Biochemist: What is the target, and where is the site?

Structural biologist: It is a phosphopantetheine-binding protein from Burkholderiaceae, or possibly one domain of it. The site is a mostly helical surface with adjoining loops. Every complex we discuss is a computed model, and every binding outcome is a prediction rather than a measurement.

Biochemist: The target sequence is: MKAAIRTILSEVARLDVPVESLDDQADLYAAGLSSLATVHVMLAMENTLGIEIPDRLLTRQLFRSISSLAAAAEQIKQEQEAA

The binder is a nanobody, numbered sequentially along its chain, and it starts as: EVQLVESGGGVVQPGGSLRLSCAASGFPPGFDFMYWYRQAAGIERELIASIDIGGSTRYVDSVKGRFTISRDNSENTMYLQMNSLRAEDTGLYYCTAVYIEELPDDFRIPKYWGQGTLVTVSS

Folding the sequences together gives this model.
């Protein structure tokens, strides 16, 4: 999951630093993630991972780090597959 | 209440054209991001085109050069011009819109969906 998240960020997030320079817990907003870029990341995640992120999770906290994105994506994917 | 209403779907022959519209109501002008999905029978829906408030567009390879997304921010409306239509373009076309809602110490990204408009391409 985290590798897929890193690929998505490198393609759409337009961060100030290379994604490979960030650890999993690094603050993406401090790395240059803009509010508009969060929408690009959301759409790329939904399209690439085959998930639909619930509105309640589409907050600032979701996009804080690679780990937060990966954990949310894994939880959503498991919930959709169990349904 | 926010509503998205698609229109412009119909039946066309291969090589034909259609123009889809998505009108948004019940919301302040200017969605930050608007986009189109399509869903063929028995297939998961796929994102095909997107446009942001600044007019920057993205397309999947299967529609590049044939489809053009545009928006009229003064009327809160998005369009999809579809040219050179093929049988594989047949499906239900949904519009989607996103507004970034700024809050104290946070933001939200409410996402809105239309009901879909049917496009059928058959000879």
């Amino acid at each position: 999951m985290k590798a897929a998240i890193r690929t998505i960020l490198s393609e759409v997030a337009r961060l100030d630093v290379p994604v490979e320079s960030l650890d999993d817990q690094a603050d993406l907003y401090a790395a240059g993630l803009s509010s508009l870029a969060t929408v690009h990341v959301m759409l790329a995640m939904e399209n690439t991972l085959g998930i639909e992120i619930p509105d309640r999770l589409l907050t600032r906290q979701l996009f804080r780090s690679i780990s937060s994105l990966a954990a949310a994506a894994e939880q959503i994917k498991q919930e959709q597959e169990a349904a | 209440e926010v509503q998205l209403v698609e229109s412009g779907g119909g039946v066309v022959q291969p090589g034909g054209s259609l123009r889809l519209s998505c009108a948004a109501s019940g919301f302040p002008p200017g969605f930050d991001f608007m986009y189109w999905y399509r869903q063929a029978a028995g297939i998961e829906r796929e994102l095909i085109a997107s446009i942001d408030i600044g007019g920057s567009t993205r397309y999947v390879d299967s529609v590049k050069g044939r489809f053009t997304i545009s928006r009229d921010n003064s009327e809160n409306t998005m369009y999809l011009q579809m040219n050179s239509l093929r049988a594989e373009d047949t499906g239900l076309y949904y519009c989607t819109a996103v507004y970034i809602e700024e809050l104290p110490d946070d933001f939200r990204i409410p996402k809105y969906w239309g009901q879909g408009t049917l496009v059928t391409v058959s000879s």

If the binder adopts E102S/D105E, is the pair worth keeping?

Structural biologist: Not especially; predicted binding barely changes. These CDR3 substitutions remove one acidic side chain and lengthen another, but neither this design nor the start settles into a reliable pose, so there are no contacts to interpret. The start remains the incumbent, our best design so far.

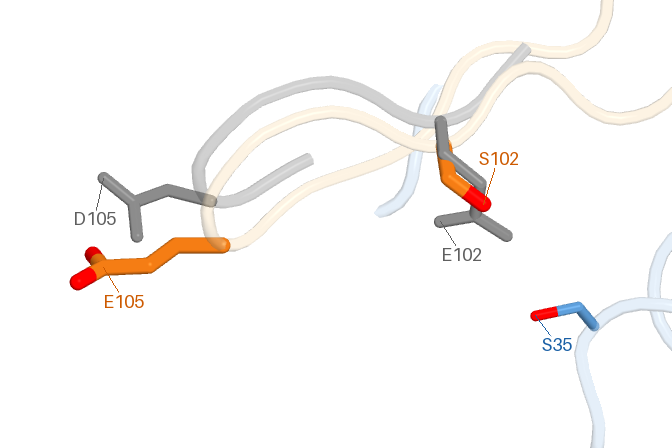
E102S/D105E is shown with target S35, with old side chains in gray, new ones in orange and the target in blue. The close-ups each come from a single predicted structure, whose polar contacts are dashed; the text follows the consensus of the predictions, so the two can differ.

Biochemist: Does the K111R design bind less or more avidly than the incumbent?

Structural biologist: More avidly, by prediction, and it becomes the incumbent. A credible pose now appears, in which R111 of CDR3 rests against target M42, forms a salt bridge with target E46 and hydrogen-bonds to the backbone of target I53. Lysine is also positive, but arginine's broad guanidinium group can probably serve both polar partners at once.

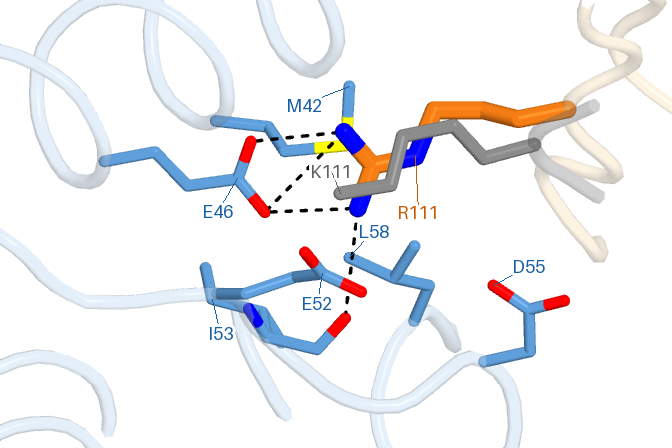
K111R is shown with target M42, E46 and I53.

Biochemist: Can P28T be regarded as beneficial for engaging the target?

Structural biologist: No, it is predicted to be inconsequential. Neither proline nor threonine makes a lasting contact from this CDR1 position. Elsewhere, binder R58 loses its hydrogen bond to target H40 at no evident cost. We keep P28.

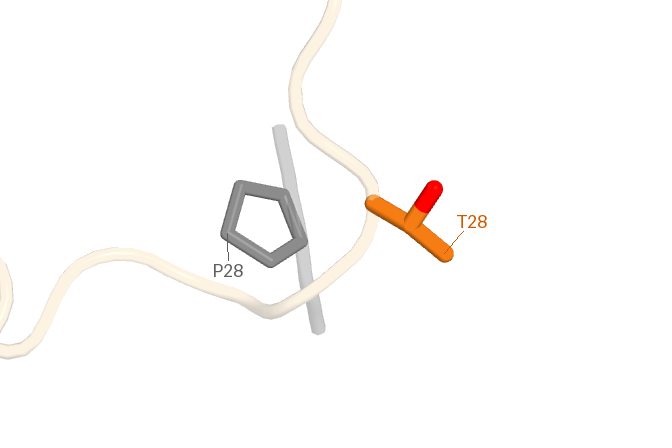
P28T is shown with no target residue near enough to draw.

Biochemist: Is binding worse or better with E102H?

Structural biologist: Neither; computed binding is about the same, so the incumbent stands. In CDR3, E102 hydrogen-bonds to target S35, whereas histidine only grazes it. That bond seems to be worth little, perhaps because water can satisfy the same groups.

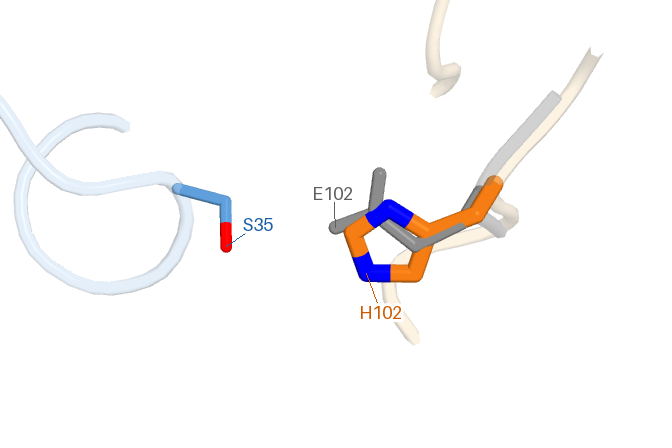
E102H is shown beside target S35.

Biochemist: Would R58G be worth keeping for binding?

Structural biologist: Not especially; the prediction hardly moves, and R58 stays. This CDR2 arginine lies against target H40 and hydrogen-bonds to it, but also sits near the like charge of target R14. Glycine gives up both the contact and the possible repulsion, which may cancel or may both be minor.

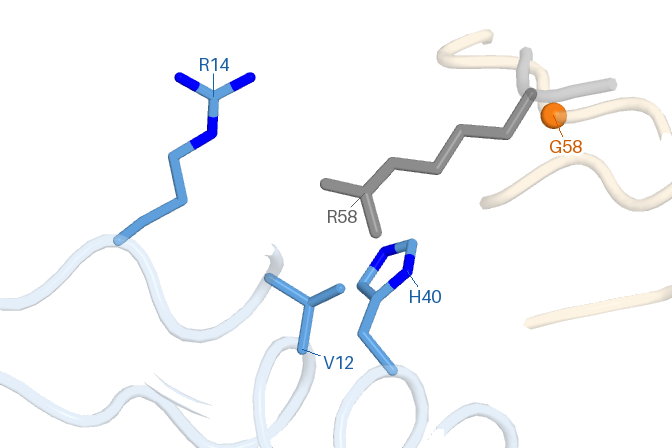
R58G is shown with target V12, R14 and H40.

Biochemist: Does R58Y/R111H bind less or more avidly than the incumbent?

Structural biologist: Far less avidly, the models predict, and the pair is dropped. With arginines, binder position 58 meets target H40 and position 111 meets target M42, E46 and I53; now there is no dependable pose. Histidine is shorter and mostly neutral, so losing the salt bridge is a plausible cause, though this design cannot separate the two substitutions.

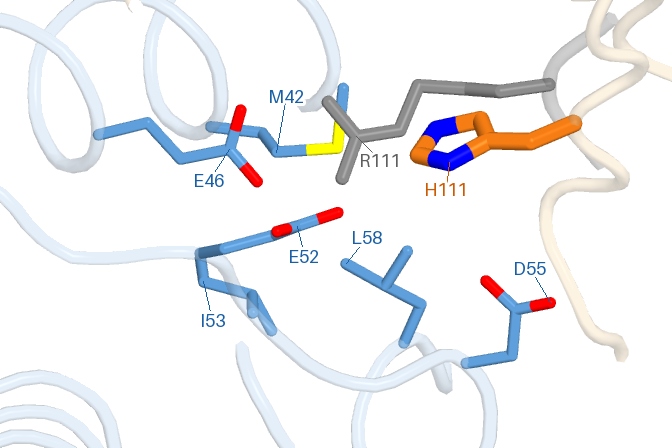
The R111H part of the pair is shown with target M42, E46 and I53.

Biochemist: Does F107T count as beneficial?

Structural biologist: No, it is predicted to be detrimental, so F107 stays. This CDR3 phenylalanine nestles among target Y29, T38, T59, R60 and F63. With threonine, the binder can no longer be placed with confidence. Presumably a small polar side chain cannot fill the space that the ring occupies.

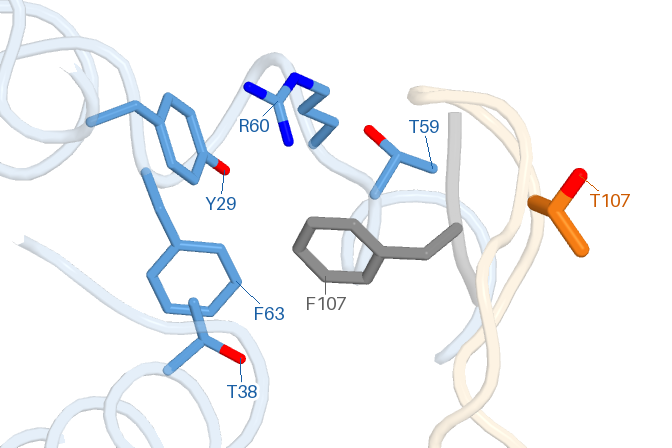
F107T is laid onto the earlier design's pose, with target Y29, T38, T59, R60 and F63.

Biochemist: Is binding worse or better with P110L?

Structural biologist: Better, as modelled, and the incumbent now carries P110L/K111R. Neither residue at this CDR3 position keeps contact with the target. Nearby, binder I109 trades contact with target V39 for target T38, and binder I100 leaves target L36. Removing proline's backbone constraint may let the loop settle differently, but the contacts alone do not explain the gain.

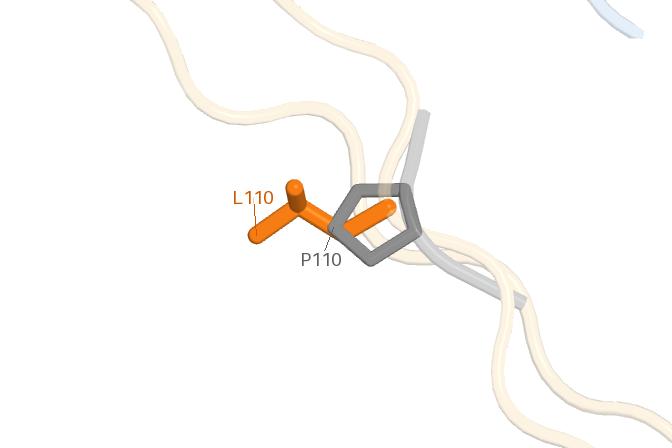
P110L is shown without target residues, since none lies close enough.

Biochemist: If D106Q/F107N were adopted, would it be worth keeping?

Structural biologist: No, predicted binding declines. In CDR3, D106 hydrogen-bonds to the backbone of target R60, while glutamine merely brushes that residue. Binder N107 retains the backbone-to-backbone bond with R60 but loses the ring's packing, and binder I109 regains target V39. The lost packing fits the F107T result, although either substitution could contribute.

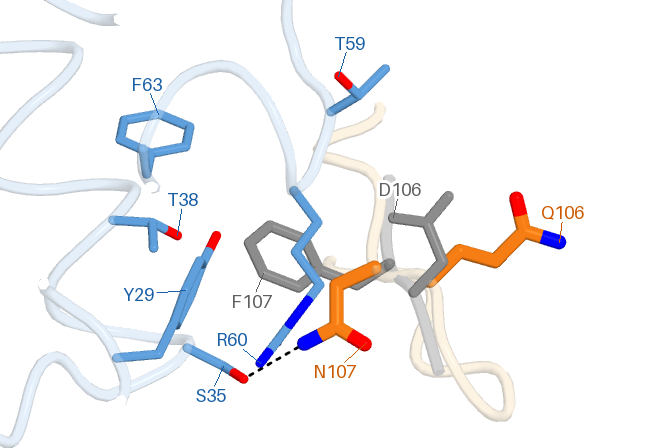
D106Q/F107N is shown with target Y29, T38, T59 and R60.

Biochemist: Does R58A/V98I hold the target less or more avidly?

Structural biologist: About equally avidly in the prediction, so neither is carried forward. Alanine gives up the contact between binder R58 and target H40. At position 98 in CDR3, isoleucine sits against target V39 just as valine does, suggesting that either branched hydrophobic side chain suits that spot.

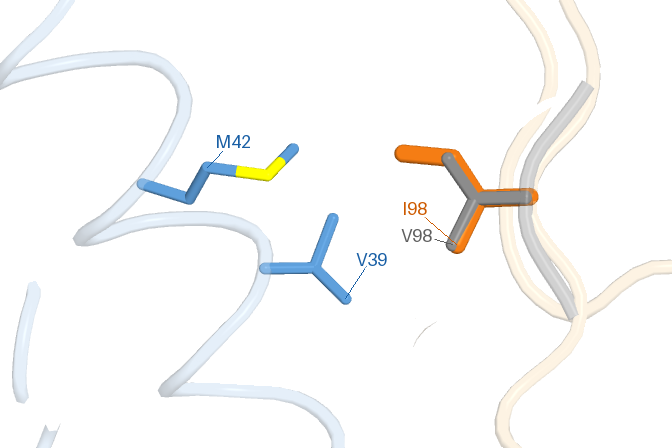
The V98I part of the pair is shown with target V39 and M42.

Biochemist: Can D106I/R108K be considered beneficial for engagement?

Structural biologist: No, the computed effect is detrimental, and the incumbent stands. Isoleucine cannot replace the hydrogen bond from binder D106 to the backbone of target R60. Also in CDR3, R108 only skims target L58 and T59, and lysine skims just L58. Binder F107 meanwhile exchanges target Y29 for S35. The aspartate may help position the loop, but neither substitution appears alone.

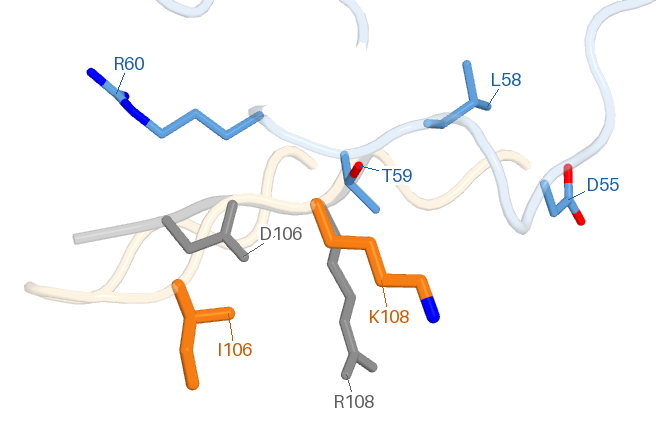
D106I/R108K is shown with target L58, T59 and R60.

Biochemist: Does R58T make binding worse or better?

Structural biologist: Neither; expected binding is essentially unchanged, and we keep the incumbent. Threonine loses arginine's contact with target H40, as glycine and alanine do. That contact appears dispensable.

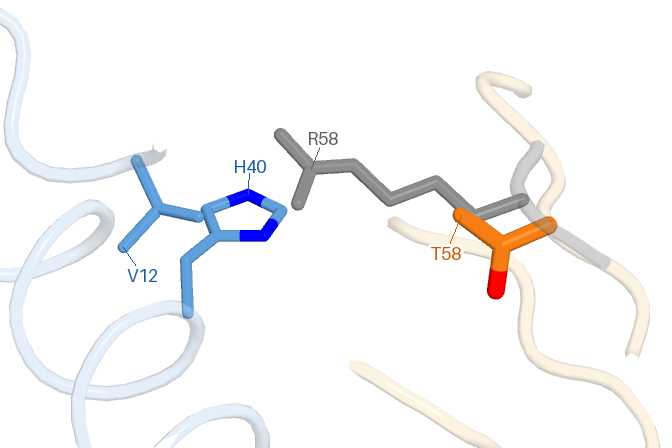
R58T is shown with target V12 and H40.

Biochemist: Would R58K/V98I be worth adopting?

Structural biologist: Not especially; modelled binding barely changes. Binder K58 preserves the charge but only just reaches target H40, binder I98 again meets target V39, and binder F107 adds contact with target S35. These conservative substitutions seem to offer the target little new, and neither is retained.

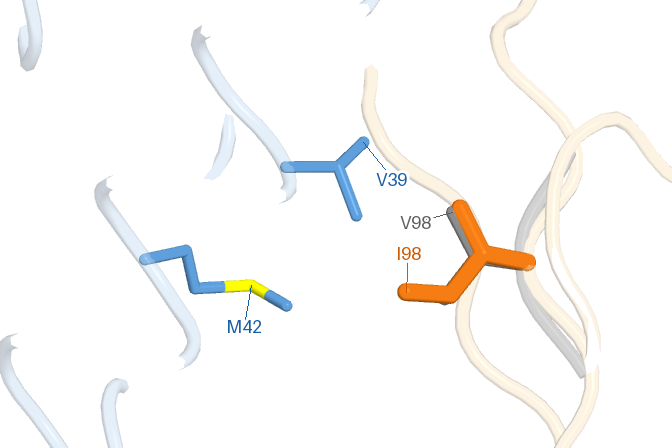
V98I from this pair is shown beside target V39 and M42.

Biochemist: Does F33L/E102H bind less or more avidly than the incumbent?

Structural biologist: Far more avidly, by prediction, and both substitutions join the incumbent. In CDR1, F33 lies against target V39, H40 and L43; leucine keeps V39 and L43 but leaves H40. Binder D52 now rests against H40 and hydrogen-bonds to it, and binder I53 reaches target L36. Binder H102 again replaces the hydrogen bond to target S35 with a glancing contact.

The smaller leucine may make room for CDR2 to approach. That would fit E102H doing little alone in an earlier design, but F33L is never isolated, so the gain belongs to the pair.

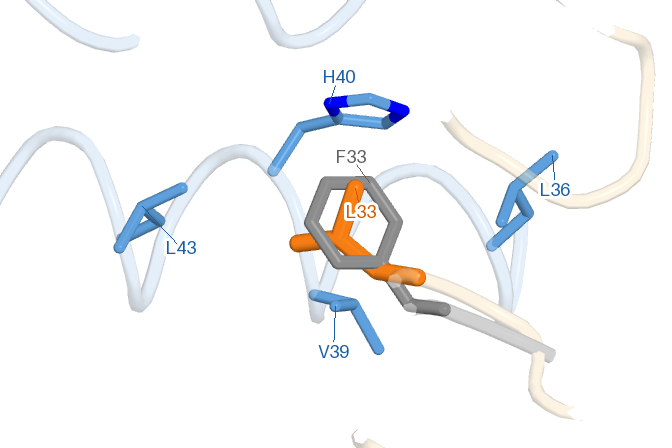
The F33L part of the pair is shown with target L36, V39, H40 and L43.

Biochemist: Can V98K be regarded as beneficial?

Structural biologist: No, it is predicted to be severely detrimental, and V98 stays. Lysine still touches target V39 and adds target M42. Binder I109 also gains M42, while binder R111 loses it. The likely problem is a charge placed among hydrophobic side chains, where valine and isoleucine both fit. Extra contact need not repay the cost of stripping water from that charge.

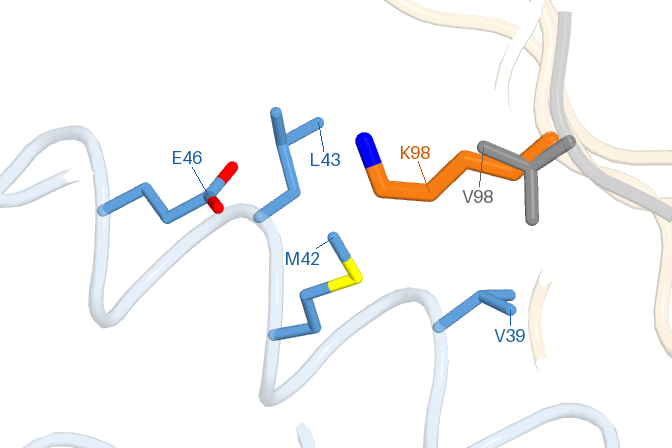
V98K is shown with target V39, M42, L43 and E46.

Biochemist: Is binding worse or better with F107S?

Structural biologist: Worse in the models, so it is set aside. Serine retains the backbone bond to target R60 but loses the ring's packing against target Y29, T38, T59 and R60. Among other shifts, binder D52 loses target H40, and binder L33 moves from target L43 to H40. The backbone bond apparently cannot make up for the missing ring.

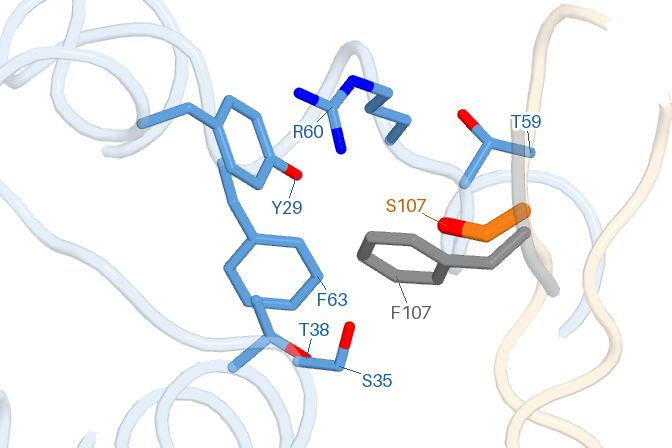
F107S is shown with target Y29, T38, T59 and R60.

Biochemist: If R111F were adopted, would it be worth keeping?

Structural biologist: No, predicted binding falls steeply. Phenylalanine contacts target M42 and L58, but can make neither the salt bridge to target E46 nor the hydrogen bond to the target I53 backbone. In the binder's framework, R45 loses its salt bridge to target E52 and L47 leaves target N47. Binder R58 gains contacts with target V12 and H40 without rescuing the design. Bulk alone seems insufficient at position 111.

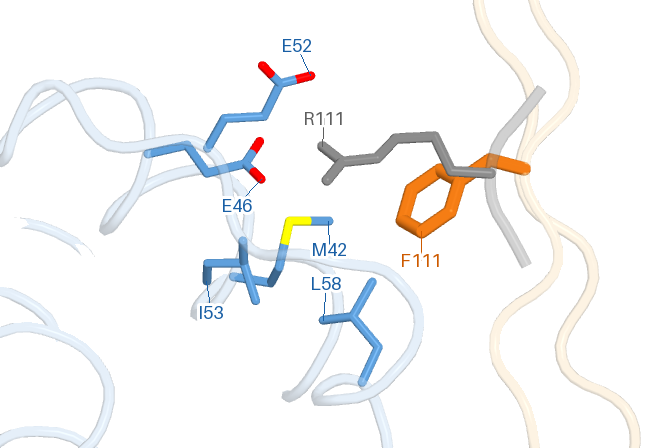
R111F is shown with target M42, E46, I53 and L58.

Biochemist: Does the F107Y design bind less or more avidly?

Structural biologist: Less avidly, as computed, and the incumbent stands. Tyrosine preserves the ring's packing and the backbone bond, and even adds hydrogen bonds to target Y29 and T38. However, binder D52 loses its hydrogen bond to target H40, binder L33 shifts from target L43 to H40, and binder L47 leaves target N47. Accommodating the hydroxyl may displace the binder or cost more in lost hydration than the new bonds return.

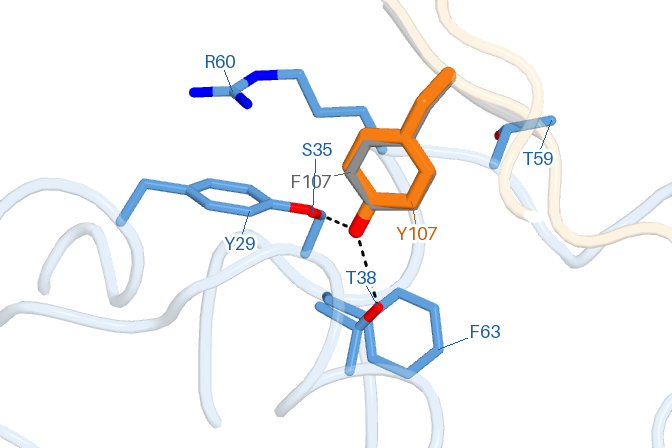
F107Y is shown with target Y29, T38, T59 and R60.

Biochemist: Which design is best overall?

Structural biologist: The one carrying F33L/E102H/P110L/K111R. It is predicted to bind far better than the start, with a confidently modelled interface. Its sequence is: EVQLVESGGGVVQPGGSLRLSCAASGFPPGFDLMYWYRQAAGIERELIASIDIGGSTRYVDSVKGRFTISRDNSENTMYLQMNSLRAEDTGLYYCTAVYIEHLPDDFRILRYWGQGTLVTVSS

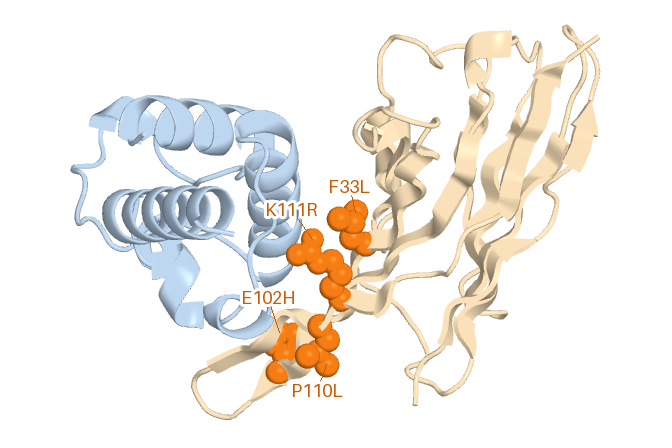
The whole final complex is shown with the target in pale blue, the binder in pale orange and side chains that differ from the start as orange spheres.

Biochemist: What does this target want from a binder?

Structural biologist: The predictions favor an interface led by CDR3. They favor arginine at binder position 111, reaching target M42, E46 and the I53 backbone, and phenylalanine at 107, among target Y29, T38, T59 and R60. Binder position 98 suits valine or isoleucine against target V39, and leucine outperforms proline at 110 without a steady contact of its own. Binder D106 and I109 hydrogen-bond to the target backbone, though their separate worth is not established.

Outside CDR3, the favored design places binder L33, introduced together with H102, against target V39 and L43, with binder D52 bonding to target H40. Framework R45 and L47 meet target E52 and N47. The substitutions at binder positions 28 and 58 offer no predicted gain, nor does E102H alone.

The predictions argue against a positive charge at binder position 98, histidine or phenylalanine at 111, and small polar residues or even tyrosine at 107. An added contact is no promise of better predicted binding when the rest of the interface has to shift around it.